Interviewer: The target is the PTS system maltose-specific EIICB component from Actinomycetaceae.

Target sequence: METASLLLQSLGGTSNIQDIEPCMLRIRIEVKSPEKVDDTGLRLPEVLAVVRSGHVIQLVLGAGAGKIALQMLHLCLPHGVSAGTQRSVSHALL

Starting nanobody, numbered sequentially along its chain: EVQLLESGGGEVQPGGSLRLSCAASGFNFRFSLMHWYRQAPGKQREWVSTILDEEYIDYASSVKGRFTISRDNAKNTLYLQMSSLRAEDTAVYYCAKRRYKFDPSGGPLYWGQGTLVTVKP

The two are predicted to dock like this:
């Protein structure tokens, strides 16, 4: 969880994320504002390489990429006022 | 190209059960946020349920406790187990996903053709 949170912070926060998609040993992230990305912050011990092109950042993480991507996704997903109650409308907007 | 194909609809009596399936292809299904929507005659399409994985599942209040969403990532298939069916559950049910997971414009961008569920009066 700490790795996922630190990566999101370095990517400009959860509000800057358009998409997160793991593939094999990499995580592909699309961001809204590339200028908010902190390259130095992305260089965590688990991150073997960072490749940037426009709004796309790819992180090479190895075998743990899928788990970290899911953790990042959980942090980005909306959370309602009560867990799954009729007061929540968050998933209609995803 | 994204393809979503729903199946498993049919006619049932009140209190009955059905299991809907959605065969998915053309995208990385395992890590996609997947949805079920439904549209009753003369009504707007409404959200039913959402799943990412075992730790992120949610339901509309009208179906909670009666419907169960699940997925089989090895088969690229999304499921909706419906029980305790009522007349108001009669609708065309759609499997859906968005182009971007975090698009503030709302609503799924990709839909299947739907499968009809009819609960007899």
């Amino acid at each position: 969880m700490e790795t996922a949170s630190l990566l999101l912070q370095s990517l400009g926060g959860t509000s800057n994320i358009q998409d997160i998609e793991p593939c094999m040993l990499r995580i592909r992230i699309e961001v809204k504002s590339p200028e908010k990305v902190d390259d130095t912050g992305l260089r965590l011990p688990e991150v073997l390489a960072v490749v940037r092109s426009g709004h796309v950042i790819q992180l090479v993480l190895g075998a743990g990429a899928g788990k970290i991507a899911l953790q990042m996704l959980h942090l980005c997903l909306p959370h309602g006022v009560s867990a799954g109650t009729q007061r929540s409308v968050s998933h209609a907007l995803l | 190209e994204v393809q979503l194909l729903e199946s498993g609809g049919g006619e049932v009596q009140p209190g009955g059960s059905l299991r809907l399936s959605c065969a998915a292809s053309g995208f990385n299904f395992r890590f996609s946020l997947m949805h079920w929507y439904r549209q009753a005659p003369g009504k707007q399409r409404e959200w039913v349920s959402t799943i990412l994985d075992e730790e992120y599942i949610d339901y509309a209040s009208s179906v909670k406790g009666r419907f169960t969403i699940s997925r089989d990532n090895a088969k690229n298939t999304l499921y909706l187990q419906m029980s305790s069916l009522r007349a108001e559950d009669t609708a065309v049910y759609y499997c859906a996903k968005r182009r971007y997971k975090f698009d503030p414009s709302g609503g799924p961008l990709y839909w299947g053709q739907g499968t009809l569920v009819t609960v007899k009066p």

Designer: All structures and binding effects here come from computation rather than measurement.

Interviewer: The first step is R98Y, in the binder's CDR3. Suppose I claim it binds better than the starting design. Do you agree?

Designer: I disagree; predicted binding is about equal. Arg98 hydrogen-bonds to the backbone of target Leu93 and Leu94, whereas tyrosine only grazes target Ser90 and His91. Binder Thr50 also loses its contact with that histidine. These interactions seem dispensable here, and the starting design remains the incumbent, our best so far.

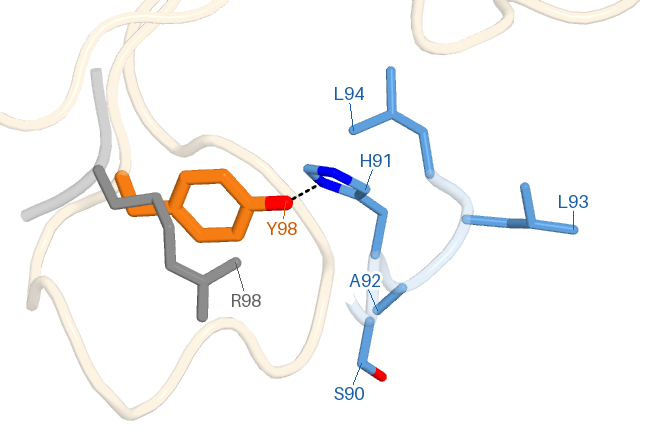
R98Y beside target residues Ser90 to Leu94, with the old side chain gray, the new one orange and the target's residues blue. Here and below, any dashes link polar atoms that lie close in one sampled model; a bond that most other predictions lack is treated as absent in the text.

Interviewer: Does combining F31S, Y56R and R98H sacrifice binding strength?

Designer: Yes, a great deal of predicted strength is lost. In the incumbent, Phe31 rests against target Pro22 and Gly66, while Tyr56 engages target Leu77, Pro78 and His91. Removing both rings, along with Arg98's hydrogen bonds, plausibly strips away too much support. The variant has no reliable placement, though, and I can't blame any one mutation.

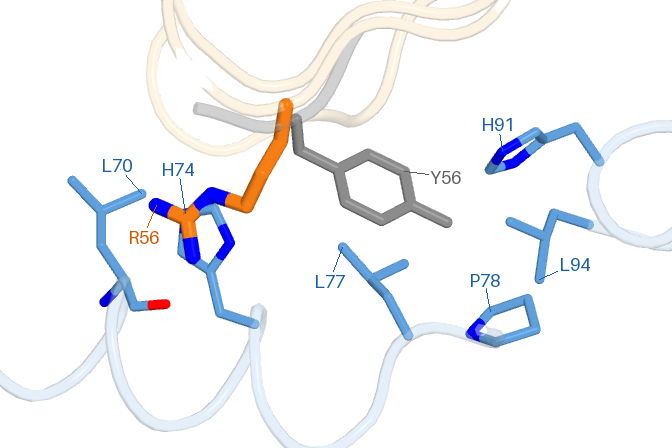
Y56R laid onto the earlier design's pose, near target Leu70, His74, Leu77, Pro78 and His91.

Interviewer: Tell me whether binding rises after E55T with D103M.

Designer: No, it stays flat in the prediction. Binder position 55 merely brushes target His74 as either glutamate or threonine. Asp103 hardly reaches target Leu93, and methionine instead settles against target Gln18, but the added contact comes with no net gain.

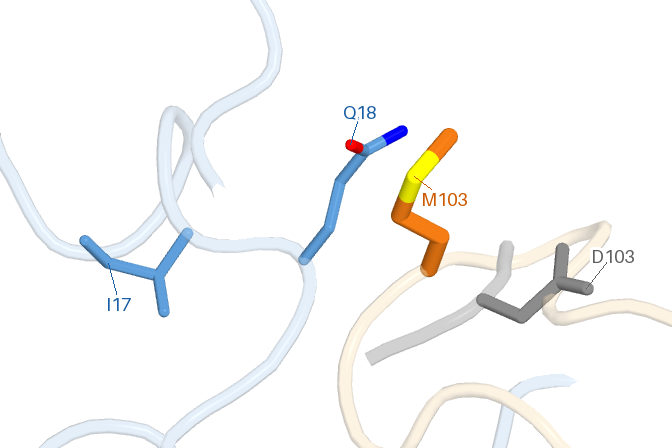
D103M with target Ile17 and Gln18.

Interviewer: My claim is that K101L binds better than the incumbent. Agree or disagree?

Designer: Disagree; it's modelled as about equal. Lys101 forms a salt bridge with target Asp19 and a hydrogen bond to the backbone of target Ile20. Leucine gives those up, keeps contact with target Leu73, adds Cys76 and bonds backbone to backbone with target Gln18. That looks like an even trade, and the mutation isn't kept.

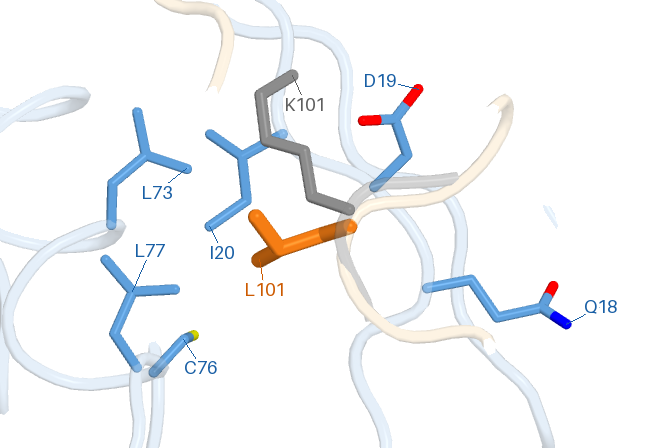
K101L among target Gln18, Asp19, Ile20, Leu73 and Cys76.

Interviewer: Do D53T, D58S and K101R together cost binding strength?

Designer: Yes, predicted strength drops. Asp53 and Asp58 hydrogen-bond to target His74 and His91, respectively. Small neutral side chains may not replace those carboxylates, and arginine keeps lysine's charge but changes its shape. Without a dependable pose, these remain guesses.

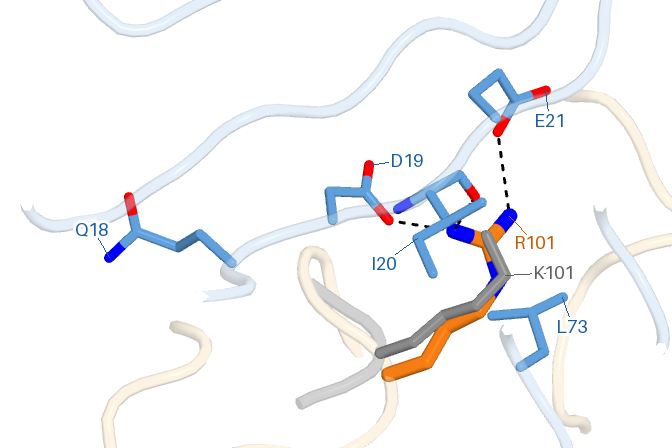
K101R near target Gln18, Asp19, Ile20, Glu21 and Leu73.

Interviewer: Does binding rise after E55N and G106D?

Designer: No, computed binding stays level. Asn55 skims target His74 just as glutamate does, and binder position 106 has no lasting target contact either way. Binder Asn28 gains a hydrogen bond to target Glu21, without evident benefit.

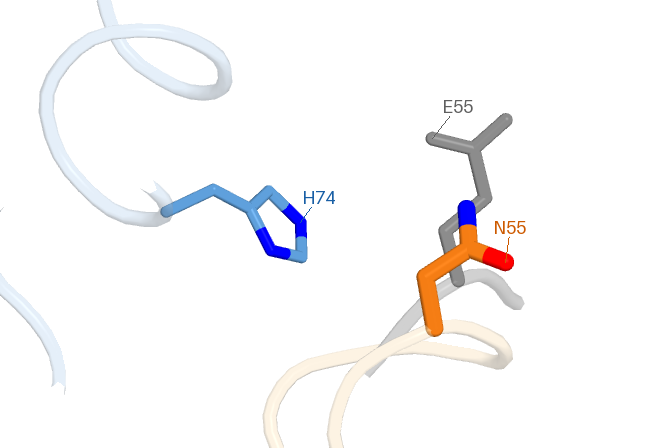
E55N beside target His74.

Interviewer: Say I claim that R98A, K101L and F102N together beat the incumbent.

Designer: I'd disagree; expected binding is about the same. Phe102 lies between the target's Ile17 to Ile20 stretch and its Leu73, Cys76 and Leu77. Asparagine exchanges that packing for a hydrogen bond to the target's Ile17 backbone. The pose shifts, Ala98 makes no steady contact, and binder Trp47 and Thr50 leave target His91. Leu101 now covers target Leu73, Cys76 and Leu77, which may compensate for the missing ring.

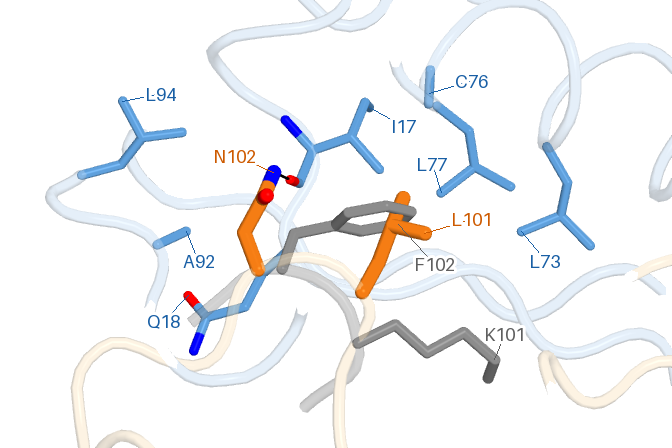
F102N and K101L with target Ile17, Gln18, Leu73, Cys76 and Leu77.

Interviewer: Is strength sacrificed by Y100K with G106M?

Designer: Yes, heavily, according to the prediction, and no trustworthy pose emerges. Tyr100 lies against target Asp19 and Glu30, so lysine might seem a natural partner for those acids. Perhaps the ring's broad surface matters more than charge, or perhaps the binder's loop needs the flexibility of Gly106.

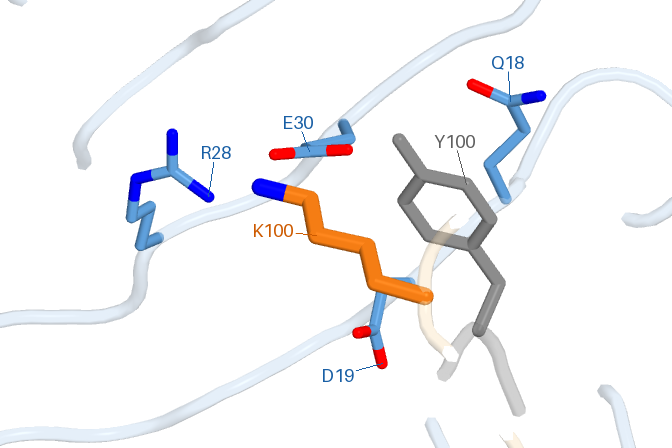
Y100K laid onto the earlier design's pose, near target Gln18, Asp19, Arg28 and Glu30.

Interviewer: Determine whether binding rises after Y56T, R98F and F102M.

Designer: No, it's predicted to fall sharply. Threonine probably can't match Tyr56's reach to target Leu77, Pro78 and His91. Phenylalanine lacks Arg98's side-chain hydrogen-bond donors, and methionine lacks Phe102's flat face. The new contacts are too uncertain to separate these possibilities.

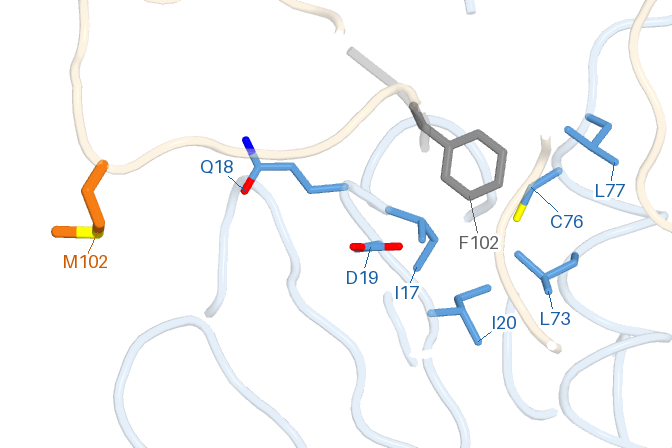
F102M laid onto the earlier design's pose, among target Ile17 to Ile20, Leu73, Cys76 and Leu77.

Interviewer: Here's a claim: L33F, D53T and F102V make a better binder. Agreed?

Designer: No, modelled binding is far worse, with no convincing pose. Phenylalanine could crowd the spot where Leu33 meets target Leu77 and Leu94. Threonine could lose Asp53's bond to target His74, and valine would fill less space than Phe102. The starting design is still the incumbent.

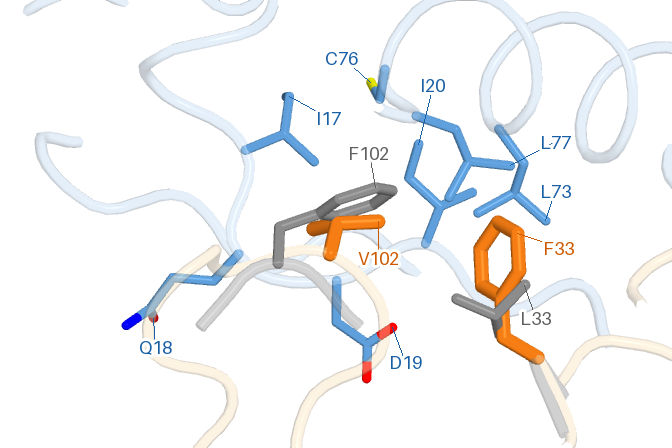
F102V and L33F laid onto the earlier design's pose, with target Ile17 to Ile20, Leu73, Cys76 and Leu77.

Interviewer: Does the combination of K101L, F102H and L109Y sacrifice strength?

Designer: No, predicted strength improves, and this becomes the incumbent. In a shifted pose, Leu101 gives up the salt bridge to target Asp19, sits against target Leu73 and Cys76, and pairs its backbone with target Gln18. His102 replaces phenylalanine's broad packing with contact on target Ile17 and a hydrogen bond to its backbone. Binder position 109 has no steady contact before or after. Since K101L alone is neutral, the gain seems to need at least one of its companions.

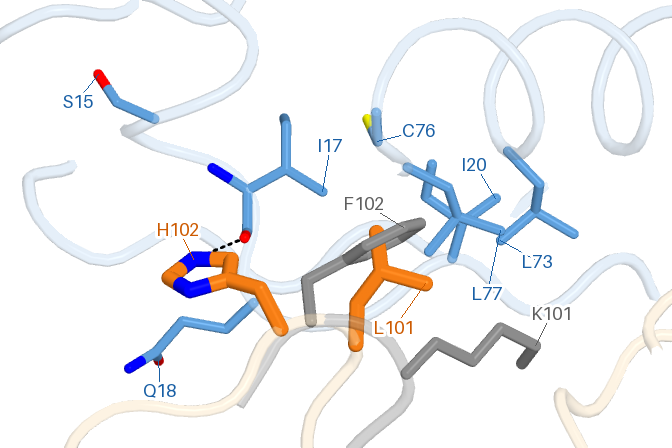
F102H and K101L near target Ser15, Ile17, Gln18, Leu73 and Cys76.

Interviewer: From that incumbent, does binding rise with D103V?

Designer: No, it's expected to stay flat. Neither aspartate nor valine holds on to the target from this position, which may be why exchanging charge for a hydrophobic side chain matters so little. Asp103 stays in the binder.

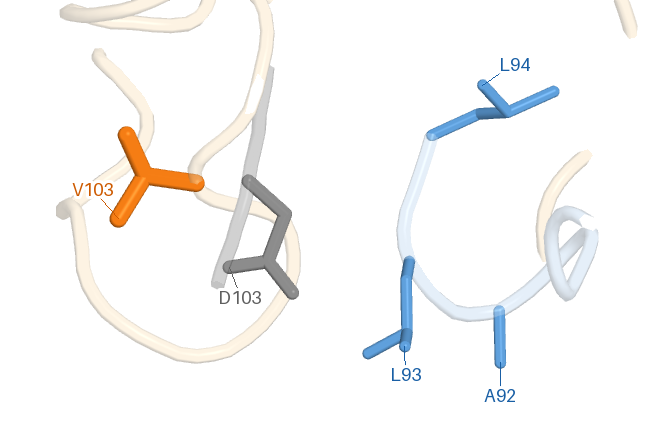
D103V with target Ala92, Leu93 and Leu94.

Interviewer: I propose that N28G with I57A binds better than the incumbent. Do you agree?

Designer: I disagree; it's predicted to bind worse. Asn28 leans on target Glu21 and hydrogen-bonds to the backbone of target Pro22, while glycine scarcely reaches Glu21. The pose moves, and binder Tyr56 loses its bond to target Pro78, although binder His102 gains contact with target Cys76. Neither Ile57 nor Ala57 steadily touches the target, but that mutation could act indirectly.

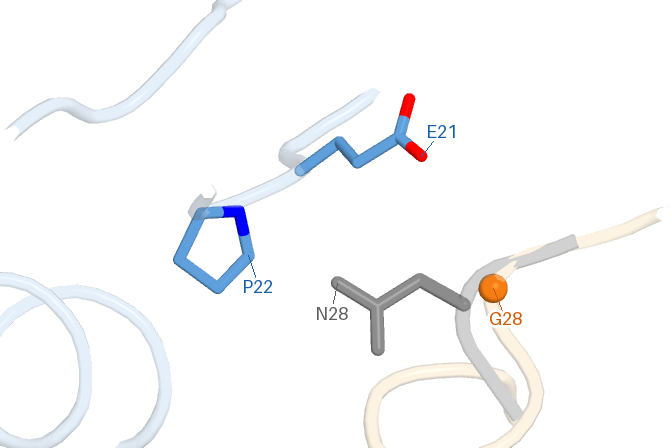
N28G beside target Glu21 and Pro22.

Interviewer: Does I57G on its own give up binding strength?

Designer: Yes, the computed loss is large, and the binder can't be placed with confidence. Direct contacts don't explain it, since Ile57 has no stable ones with the target. I infer that it supports the shape of CDR2, including neighbouring Tyr56, and that glycine leaves the segment too flexible.

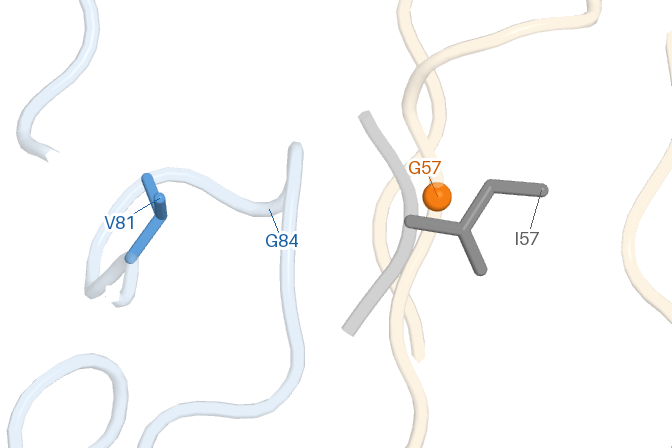
I57G with target Val81 and Gly84.

Interviewer: Tell me whether binding rises after D58N.

Designer: Yes, predicted binding rises, and the mutation is carried forward. Asp58 rests on target Ser88 in the incumbent, while the similarly sized but neutral asparagine just brushes target Val81. As the pose shifts, binder Leu33 and His35 gain packing against target Leu94, and binder Arg98 bonds to its backbone. The benefit may come from that repositioning.

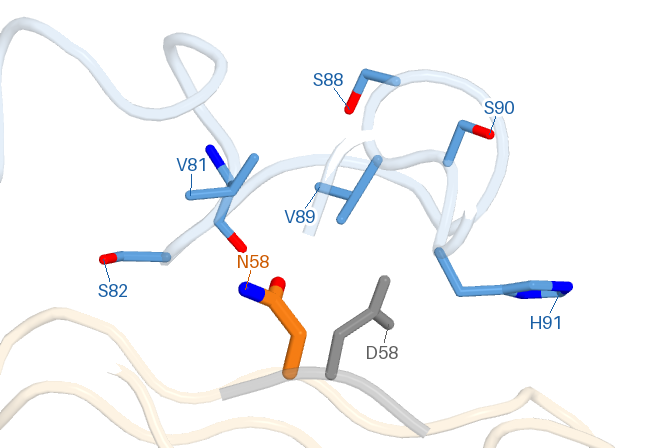
D58N near target Val81, Ser82 and Ser88 to His91.

Interviewer: Next claim: N28F, L33N and D53T improve on this incumbent. Agree or disagree?

Designer: Disagree; the variant is modelled as far worse. Phe28 meets target Cys23 but loses asparagine's bond to target Pro22. Polar Asn33 hardly reaches target Leu77 and Leu94, which leucine covers, and Thr53 loses the bond to target His74. In the altered pose, binder Leu101 and His102 gain contacts with target Asp19 and Ile17, apparently too little to compensate.

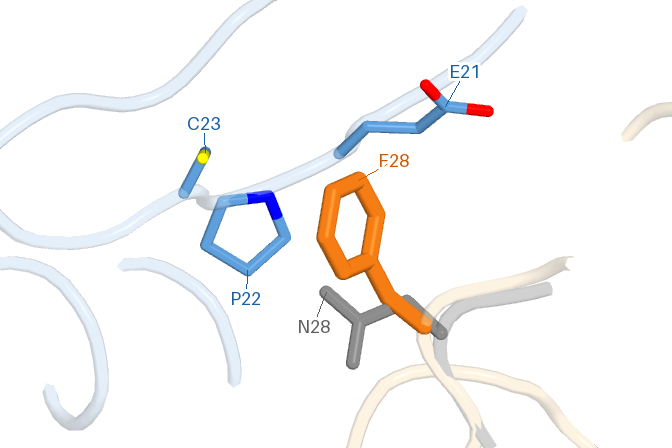
N28F beside target Glu21, Pro22 and Cys23.

Interviewer: Does L33W sacrifice binding strength?

Designer: Yes, expected strength falls. Leu33 touches target Leu77 and Leu94; tryptophan keeps Leu77 and reaches target Leu73 and Pro78. But the pose shifts, and binder positions 33, 35 and 98 all let go of target Leu94. The larger ring seems to win its own contacts at its neighbours' expense.

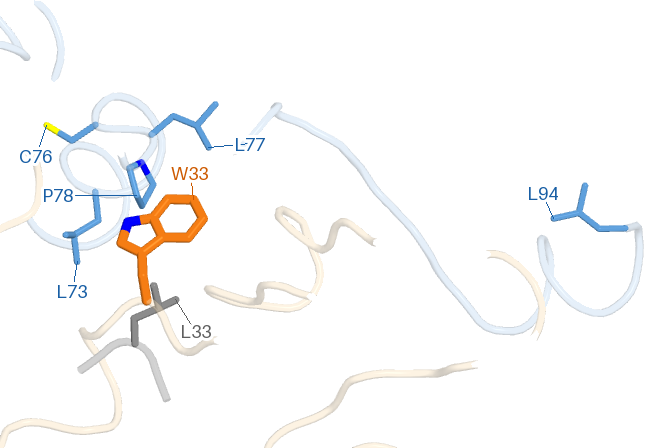
L33W among target Leu73, Cys76, Leu77, Pro78 and Leu94.

Interviewer: Does binding go up after Y100G with P108L?

Designer: No, it falls steeply in the prediction. Tyr100's packing on target Gln18 disappears, as does Pro108's faint touch on target Leu94. The binder moves, its Leu101 loses the backbone bond to target Gln18, and its Leu33 and His35 leave target Leu94. Adding a glycine and removing a proline could each loosen CDR3.

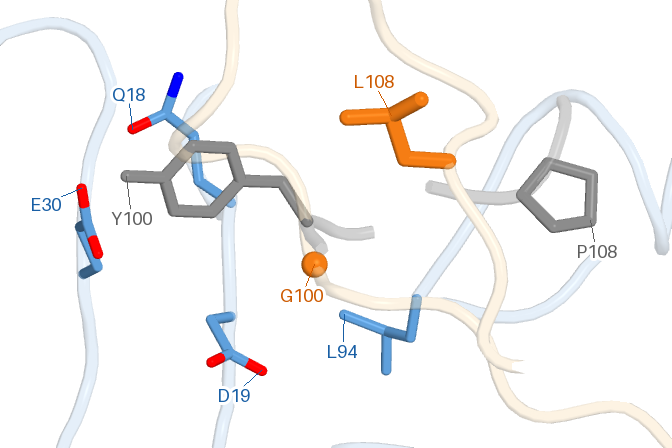
Y100G and P108L with target Gln18, Asp19, Glu30 and Leu94.

Interviewer: Suppose I claim that F31Y with P104E binds better than the incumbent.

Designer: I agree; it's predicted to bind better, and both mutations are kept. Tyr31 covers target Pro22, Gly66 and Leu70 just as phenylalanine does, and binder position 104 has no persistent contact as proline or glutamate. The pose shifts, but the contacts don't reveal why binding should improve or which mutation is responsible.

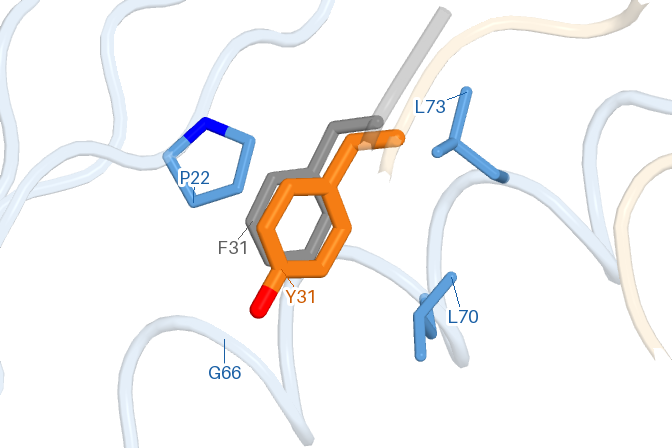
F31Y near target Pro22, Gly66, Leu70 and Leu73.

Interviewer: Which design is best overall?

Designer: The one carrying F31Y, D58N, K101L, F102H, P104E and L109Y. Its predicted binding is far better than the starting design's, with moderate confidence in the modelled interface.

Its sequence is: EVQLLESGGGEVQPGGSLRLSCAASGFNFRYSLMHWYRQAPGKQREWVSTILDEEYINYASSVKGRFTISRDNAKNTLYLQMSSLRAEDTAVYYCAKRRYLHDESGGPYYWGQGTLVTVKP

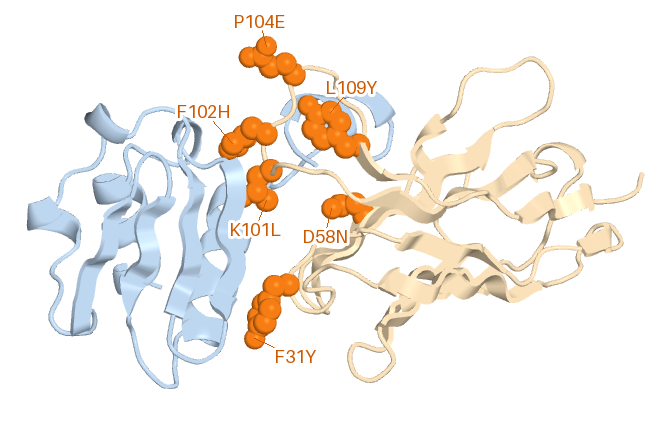
The whole final complex, with the target pale blue, the binder pale orange and side chains that differ from the start as orange spheres.

Interviewer: So what does this target want from a binder?

Designer: The predictions favor hydrophobic cover around target Leu70, Leu73 and Leu77, supplied by an aromatic ring at binder position 31, leucines at 33 and 52, and Tyr56. Hydrogen bonds border that patch: binder Asn28, Tyr56 and Arg98 reach the target backbone at Pro22, Pro78 and Leu94, and binder Asp53 pairs with target His74. Arg98, however, is replaceable in the starting design.

In CDR3, they favor Tyr100 against target Gln18 and Glu30, Leu101 pairing its backbone with target Gln18, and His102 bonding to the backbone of target Thr14 and Ile17. The salt bridge to target Asp19 appears optional. At binder position 58, neutral asparagine is preferred to aspartate, while the mutations at 55 and 103 change little.

The clearest things to avoid are tryptophan at binder position 33 and glycine at 57. The predictions also favor keeping the binder's Asn28, Asp53, Tyr56 and Tyr100, though that evidence comes only from steps that combine mutations.